Substitutions in a helical minibinder against a DUF4398 protein

The target was a DUF4398 domain-containing protein from Gammaproteobacteria: MLNSVKPHWRALSLPALLTMMFIALPGCSSTPKPVAEMSAAETALNSAENEDATKHAPVRMDRARQKMKQAKLELAKENYESAKRLAEEAQADAELAKAITAKAEADRAVSELENSIKVLREEIMRARKRQ

The starting binder had 94 residues: DEAVLDFIEEKLDKLMKNIKTLRKLIEKLDDDADDDDDDGGDGDDGDYSVAAMKIMIPMLKFNLAVLRILFRASQDGGGDDDEIEKIAEVLKDN

Here is the predicted structure of the unmutated complex.
Amino acid sequence: MLNSVKPHWRALSLPALLTMMFIALPGCSSTPKPVAEMSAAETALNSAENEDATKHAPVRMDRARQKMKQAKLELAKENYESAKRLAEEAQADAELAKAITAKAEADRAVSELENSIKVLREEIMRARKRQ
Amino acid sequence: DEAVLDFIEEKLDKLMKNIKTLRKLIEKLDDDADDDDDDGGDGDDGDYSVAAMKIMIPMLKFNLAVLRILFRASQDGGGDDDEIEKIAEVLKDN
Repeated sequence: MLNSVKPHWRALSLPALLTMMFIALPGCSSTPKPVAEMSAAETALNSAENEDATKHAPVRMDRARQKMKQAKLELAKENYESAKRLAEEAQADAELAKAITAKAEADRAVSELENSIKVLREEIMRARKRQ
Repeated sequence: DEAVLDFIEEKLDKLMKNIKTLRKLIEKLDDDADDDDDDGGDGDDGDYSVAAMKIMIPMLKFNLAVLRILFRASQDGGGDDDEIEKIAEVLKDN
């Protein structure tokens, strides 16, 4: 079989190249430092604090802060996979807290609008009766 | 007079319709699991819903505030019929 002869000595080169490529490529056990994920989580937390999310979603915000604190501790231990996961979870909790806050503020604004319309209609009704 | 009050009531009805739409948008913010959406919630973009609310709420507040001013002007009987008509024309274009 002509495949066995030619690939045999090139197959030794090919496994060496594949082995070198695997060694040269970063392995899963050497997860890169999660700079982007830590930064995104910090930004999301800061944004949620600025939007007053602790007022409307205190449990969710506390959870986000705790996960961010834990992510920083794991980062300091060079446990990059754990730090990445915790940062992504902190970001998700902060973004959910922002959504809860946006909904609560919109609900309040809508209720205020409805009450104001009701009051104005009552004033109009009284004005029609005076005439 | 009665024509101004009728115009204000018509605009309040339109505002209430917009508020009902806004309430539906607010209810969709939570998730698809809790919504009573008849369409089955295909690909609703939460960012667009939040953006729509951020525009709609100030606009509704402004329109209602102008309607209150129009009502008070109509009731004070101050002879500012030109001012009332100018305010009504602003509301007509909104």

The binder's first two helices lay along one long target helix. At the site's centre were the target's hydrophobic Val110, Leu113, Ile117, Leu120 and Ile124, bordered by charged residues including Lys103, Glu114, Arg121, Glu123 and Arg128. Below, residues numbered above 94 are the target's, and the rest are the binder's unless stated. All structures and binding outcomes were computed, not measured.

With valine in place of Ile19, arginine in place of Gly43 and leucine in place of Ile87, the predicted interaction was undisturbed, and the start remained the working design. Val19 still packed against Leu113 and Glu114, suggesting that a smaller hydrophobe sufficed. The other two positions made no lasting target contact.

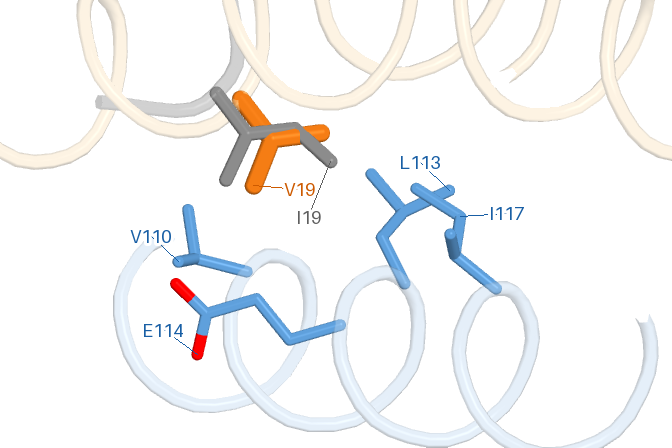
Valine in place of Ile19 near target Leu113 and Glu114, with the old side chain gray, the new one orange and target residues blue. Only one of the repeated predictions is pictured each time, with dashes for its possible hydrogen bonds; the description keeps to bonds found in a majority of the models.

For the variant with glutamate in place of Ile19, serine in place of Asp30 and histidine in place of Leu60, predicted binding deteriorated. Glu19 lost Leu113 and put a negative charge beside Glu114, a plausible source of repulsion. His60 still touched Leu113, though with a more polar group, and Ser30 stayed against Lys103.

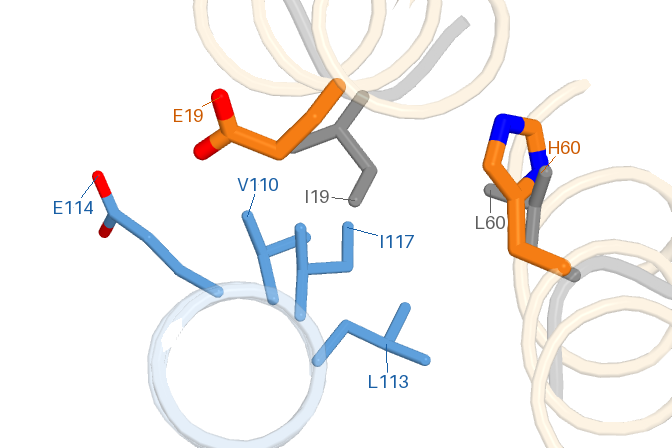
Glutamate in place of Ile19 and histidine in place of Leu60, with target Leu113 and Glu114.

Aspartate in place of Glu9, isoleucine in place of Ala33 and histidine in place of Asp38 helped predicted binding, and this became the working design. Asp9 formed salt bridges to both Arg121 and Arg128, where glutamate had bridged only Arg121. Unlike alanine, Ile33 reached Leu96, Ala99, Ile100 and Lys103, extending the interface. Either could have contributed, while His38 made no steady contact.

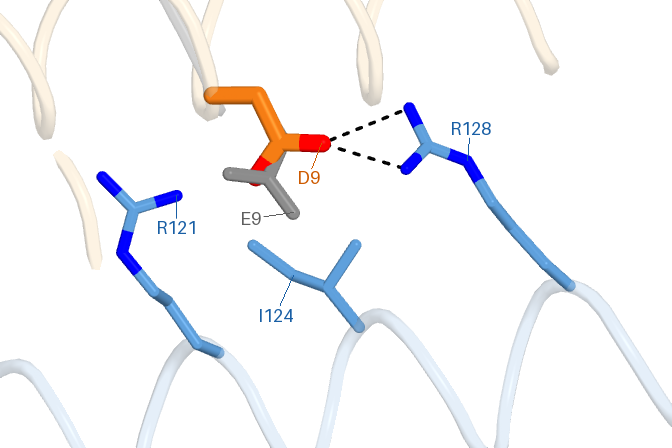
Aspartate in place of Glu9, with target Arg121, Ile124 and Arg128.

Glutamate in place of Asp13, phenylalanine in place of Leu22 and serine in place of Ile33 weakened modelled binding. Small, polar Ser33 gave up the whole patch that isoleucine had covered, and Glu13 lost the salt bridge to Arg121. Phe22 kept the contact with Val110.

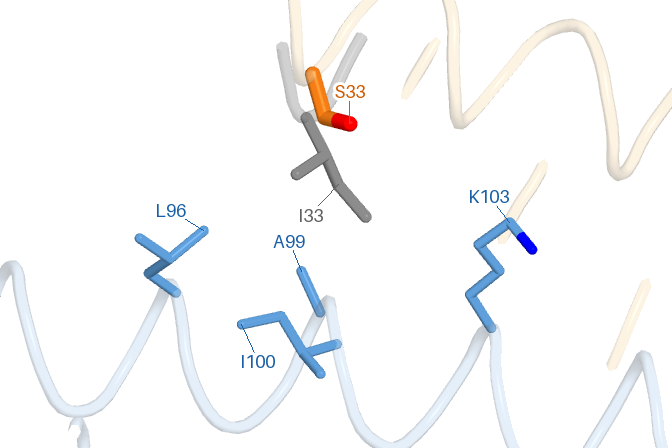
Serine in place of Ile33, with target Leu96, Ala99, Ile100 and Lys103.

Arginine in place of Glu2, isoleucine in place of Met16 and isoleucine in place of Leu64 left the computed interaction about the same, and were not kept. Arg2 forfeited a salt bridge to Arg128, which was apparently dispensable. Both isoleucines stayed on Ile117, with Ile64 trading Ser116 for Leu113.

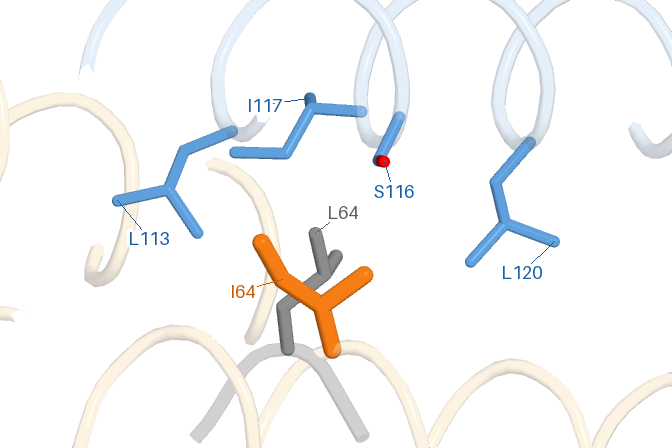
Isoleucine in place of Leu64, with target Leu113, Ser116 and Ile117.

For the variant with glycine in place of Asp6, methionine in place of Leu67 and tyrosine in place of Phe71, predicted binding persisted unchanged. Gly6 could not bridge to Arg128, and Met67 only grazed Leu120, as leucine had. Tyr71 kept most of the ring's packing, losing Ala127 but hydrogen bonding to the Glu123 backbone. The working design stood.

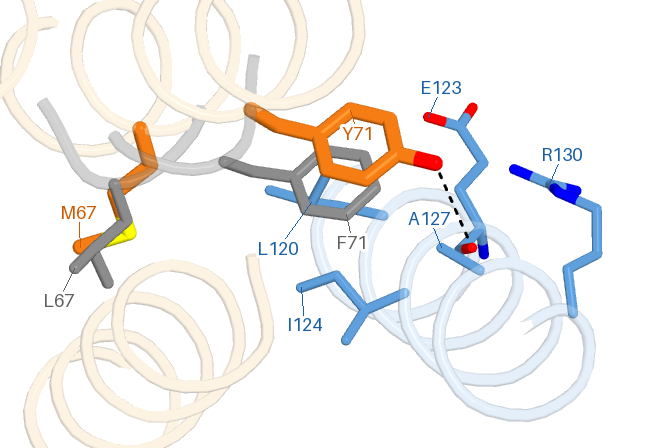
Tyrosine in place of Phe71 and methionine in place of Leu67, with target Leu120, Glu123 and Ile124.

Aspartate in place of Glu2, leucine in place of Met53 and tyrosine in place of Phe71 were neutral for predicted binding, and were left behind. The shorter Asp2 lost the Arg128 bridge, and Leu53 preserved the packing on Ala106. Tyr71 repeated its backbone hydrogen bond, again without evident benefit.

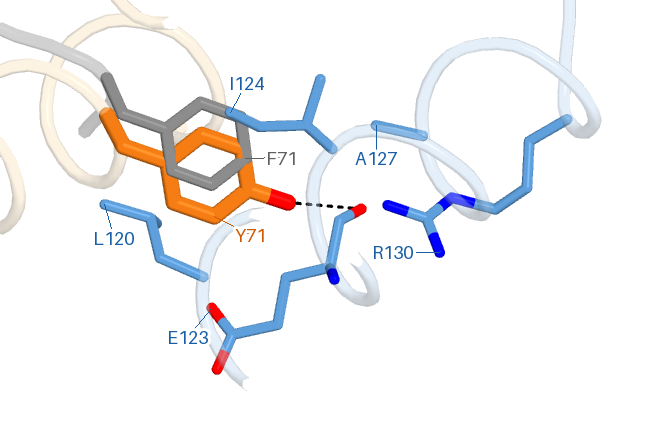
Tyrosine in place of Phe71, with target Leu120, Glu123, Ile124 and Ala127.

Aspartate in place of Glu2, isoleucine in place of Leu15 and proline in place of Leu64 greatly weakened predicted binding. Pro64 touched Leu113 instead of Ser116 and Ile117, and the binder shifted, losing contacts as distant as Ala102. Asp2 had been tolerated before and Ile15 still met Ile117, so the likeliest cause was proline, which breaks backbone hydrogen bonding within a helix.

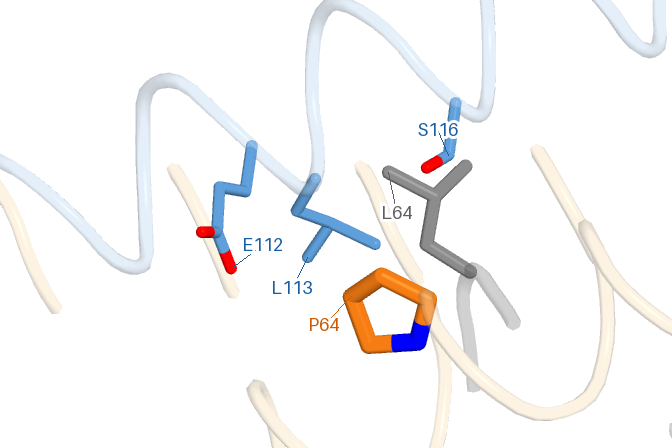
Proline in place of Leu64 near target Leu113 and Ser116, with the old binder laid onto the new pose.

With aspartate in place of Ile33, glutamate in place of Ile57 and leucine in place of Arg68, the modelled interaction was undermined. Asp33 left the Leu96 patch uncovered, and Glu57 lost Ala106, setting a charge against nonpolar Ala109. Leu68 dropped a hydrogen bond to the Ser116 backbone. A new bridge from Asp30 to Lys103 evidently did not compensate.

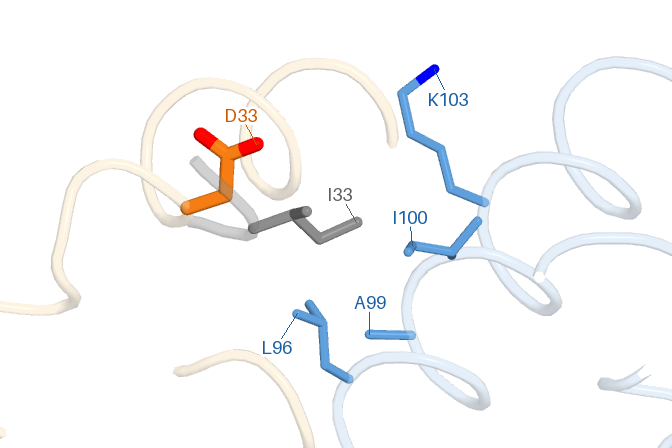
Aspartate in place of Ile33, with target Leu96, Ala99, Ile100 and Lys103.

For the variant with threonine in place of Asp9, lysine in place of Leu22 and asparagine in place of Gln75, predicted binding deteriorated sharply. Thr9 exchanged two salt bridges for a hydrogen bond to Arg128, while charged Lys22 scarcely met Val110, where leucine had packed. Both losses probably mattered more than position 75, which remained marginal.

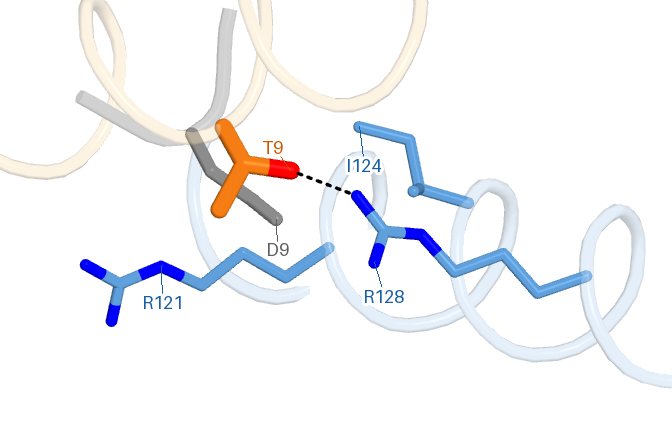
Threonine in place of Asp9, with target Arg121, Ile124 and Arg128.

Phenylalanine in place of Ile26, alanine in place of Leu29 and valine in place of Ile57 hurt computed binding. Despite its size, Phe26 kept only Ala106 and Val110, losing Lys103 and Asp107. Ala29 no longer reached Lys103, and Val57 lost its firm packing on Ala106 and Ala109. The target's small alanines probably need side chains long enough to meet them.

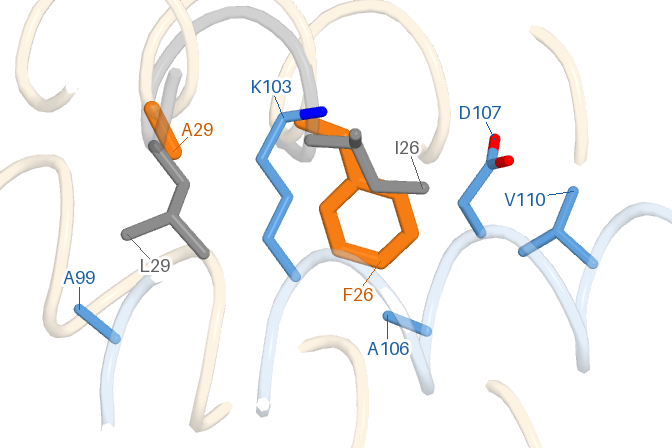
Phenylalanine in place of Ile26 and alanine in place of Leu29, with target Lys103, Ala106, Asp107 and Val110.

Isoleucine in place of Leu22, lysine in place of Asp30 and methionine in place of Leu64 strengthened predicted binding, giving a new working design. Long, flexible Met64 added Leu113 and Leu120 to leucine's contacts with Ser116 and Ile117. That was the most plausible gain, though it was not tested alone. Ile22 stayed on Val110 and Lys30 on Lys103, while Asp9 gained Ile124 but lost its Arg121 bridge.

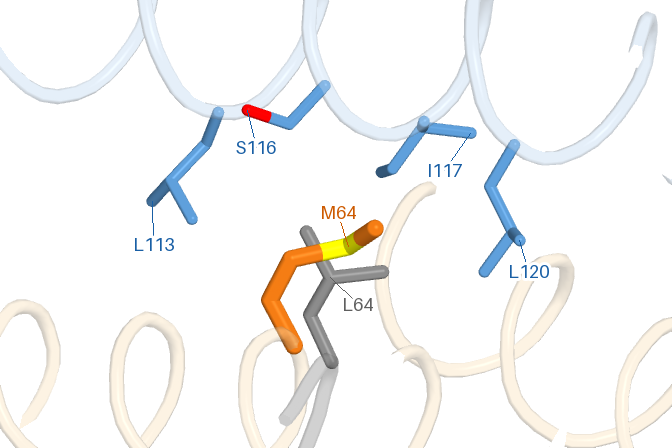
Methionine in place of Leu64, with target Leu113, Ser116, Ile117 and Leu120.

With glutamate in place of Asp9, tyrosine in place of Lys30 and glutamate in place of Gln75, the predicted interaction was undermined. Glu9 and Tyr30 kept their predecessors' partners, and Glu75 even gained a salt bridge to Arg130. Leu12 lost Arg121 and Leu29 lost Ala102, but the contacts offered no clear explanation.

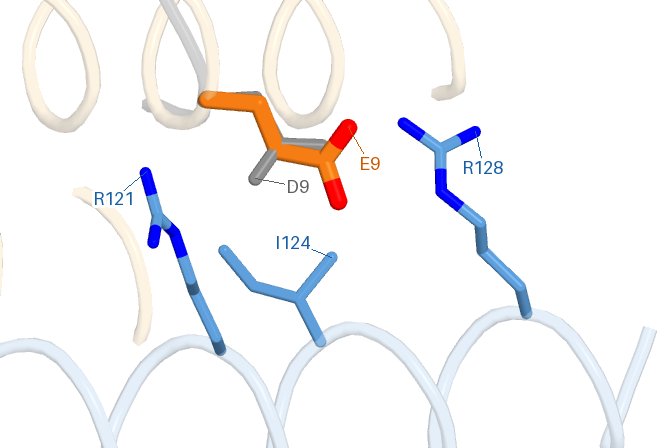
Glutamate in place of Asp9, with target Arg121, Ile124 and Arg128.

For the variant with aspartate in place of Gly41, arginine in place of Gly43 and glutamine in place of Arg68, modelled binding held level, and the working design stayed. Neither Asp41 nor Arg43 engaged the target. Gln68 gave up the salt bridge to Glu123, suggesting that this pair contributed little.

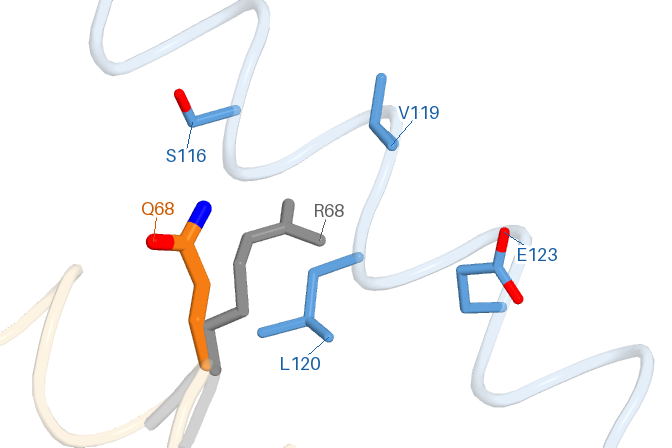
Glutamine in place of Arg68, with target Ser116, Leu120 and Glu123.

Glutamine in place of Met16, arginine in place of Gly43 and valine in place of Leu60 were neutral for predicted binding, and were not adopted. Gln16 kept Ile117 and hydrogen bonded to Arg121, as suits a position between nonpolar and charged surfaces. Val60 still packed on Leu113, and Arg43 only brushed Ala99.

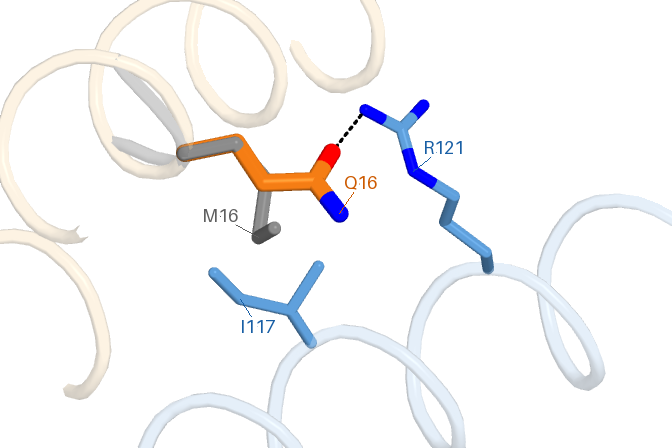
Glutamine in place of Met16, with target Ile117 and Arg121.

Glutamate in place of Leu12, glutamate in place of Asp13 and methionine in place of Val50 left computed binding essentially unchanged, and were set aside. Glu12 lost Leu120 but kept Ile117 and bridged to Arg121, perhaps replacing the bridge lost at position 13. Met50 reached Ala99 as well as Ala102.

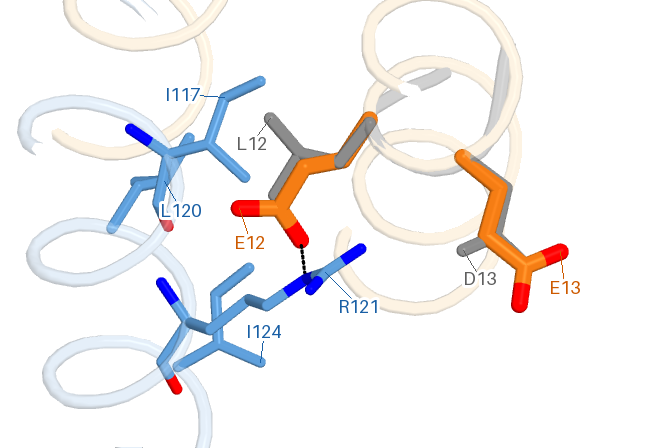
Glutamate in place of both Leu12 and Asp13, with target Ile117, Leu120 and Arg121.

The best design overall carried Asp9, Ile22, Lys30, Ile33, His38 and Met64, and was predicted to bind better than the start, with a confidently modelled interface: DEAVLDFIDEKLDKLMKNIKTIRKLIEKLKDDIDDDDHDGGDGDDGDYSVAAMKIMIPMLKFNMAVLRILFRASQDGGGDDDEIEKIAEVLKDN

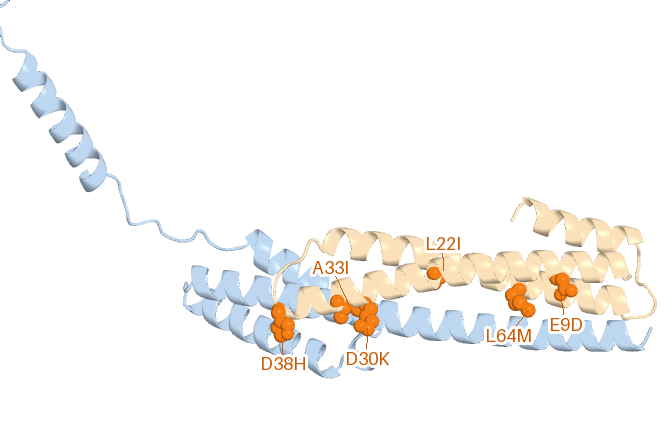
The final complex, with the target pale blue, the binder pale orange and side chains differing from the start as orange spheres.

Although every variant combined substitutions, the predictions favored a consistent arrangement, with aliphatic side chains running along the target helix. That meant isoleucine at 33 on the Leu96 and Ile100 patch, Ile26, Leu29 and Ile57 around Lys103 to Ala109, and isoleucine or leucine at 22 on Val110. Small branched hydrophobes suited 19 and 60 against Leu113, methionine at 64 spanned Leu113 to Leu120, and either phenylalanine or tyrosine served at 71. Among the charges, aspartate at 9 near Arg121 and Arg128 was favored, whereas individual salt bridges from 2, 6 and 68 appeared expendable, and 12 and 16 tolerated polar residues able to pair with Arg121. The predictions argued against proline at 64, acid at 19 beside Glu114, charge at 22 or 57, small polar residues at 33, and shortening the side chains at 29 and 57.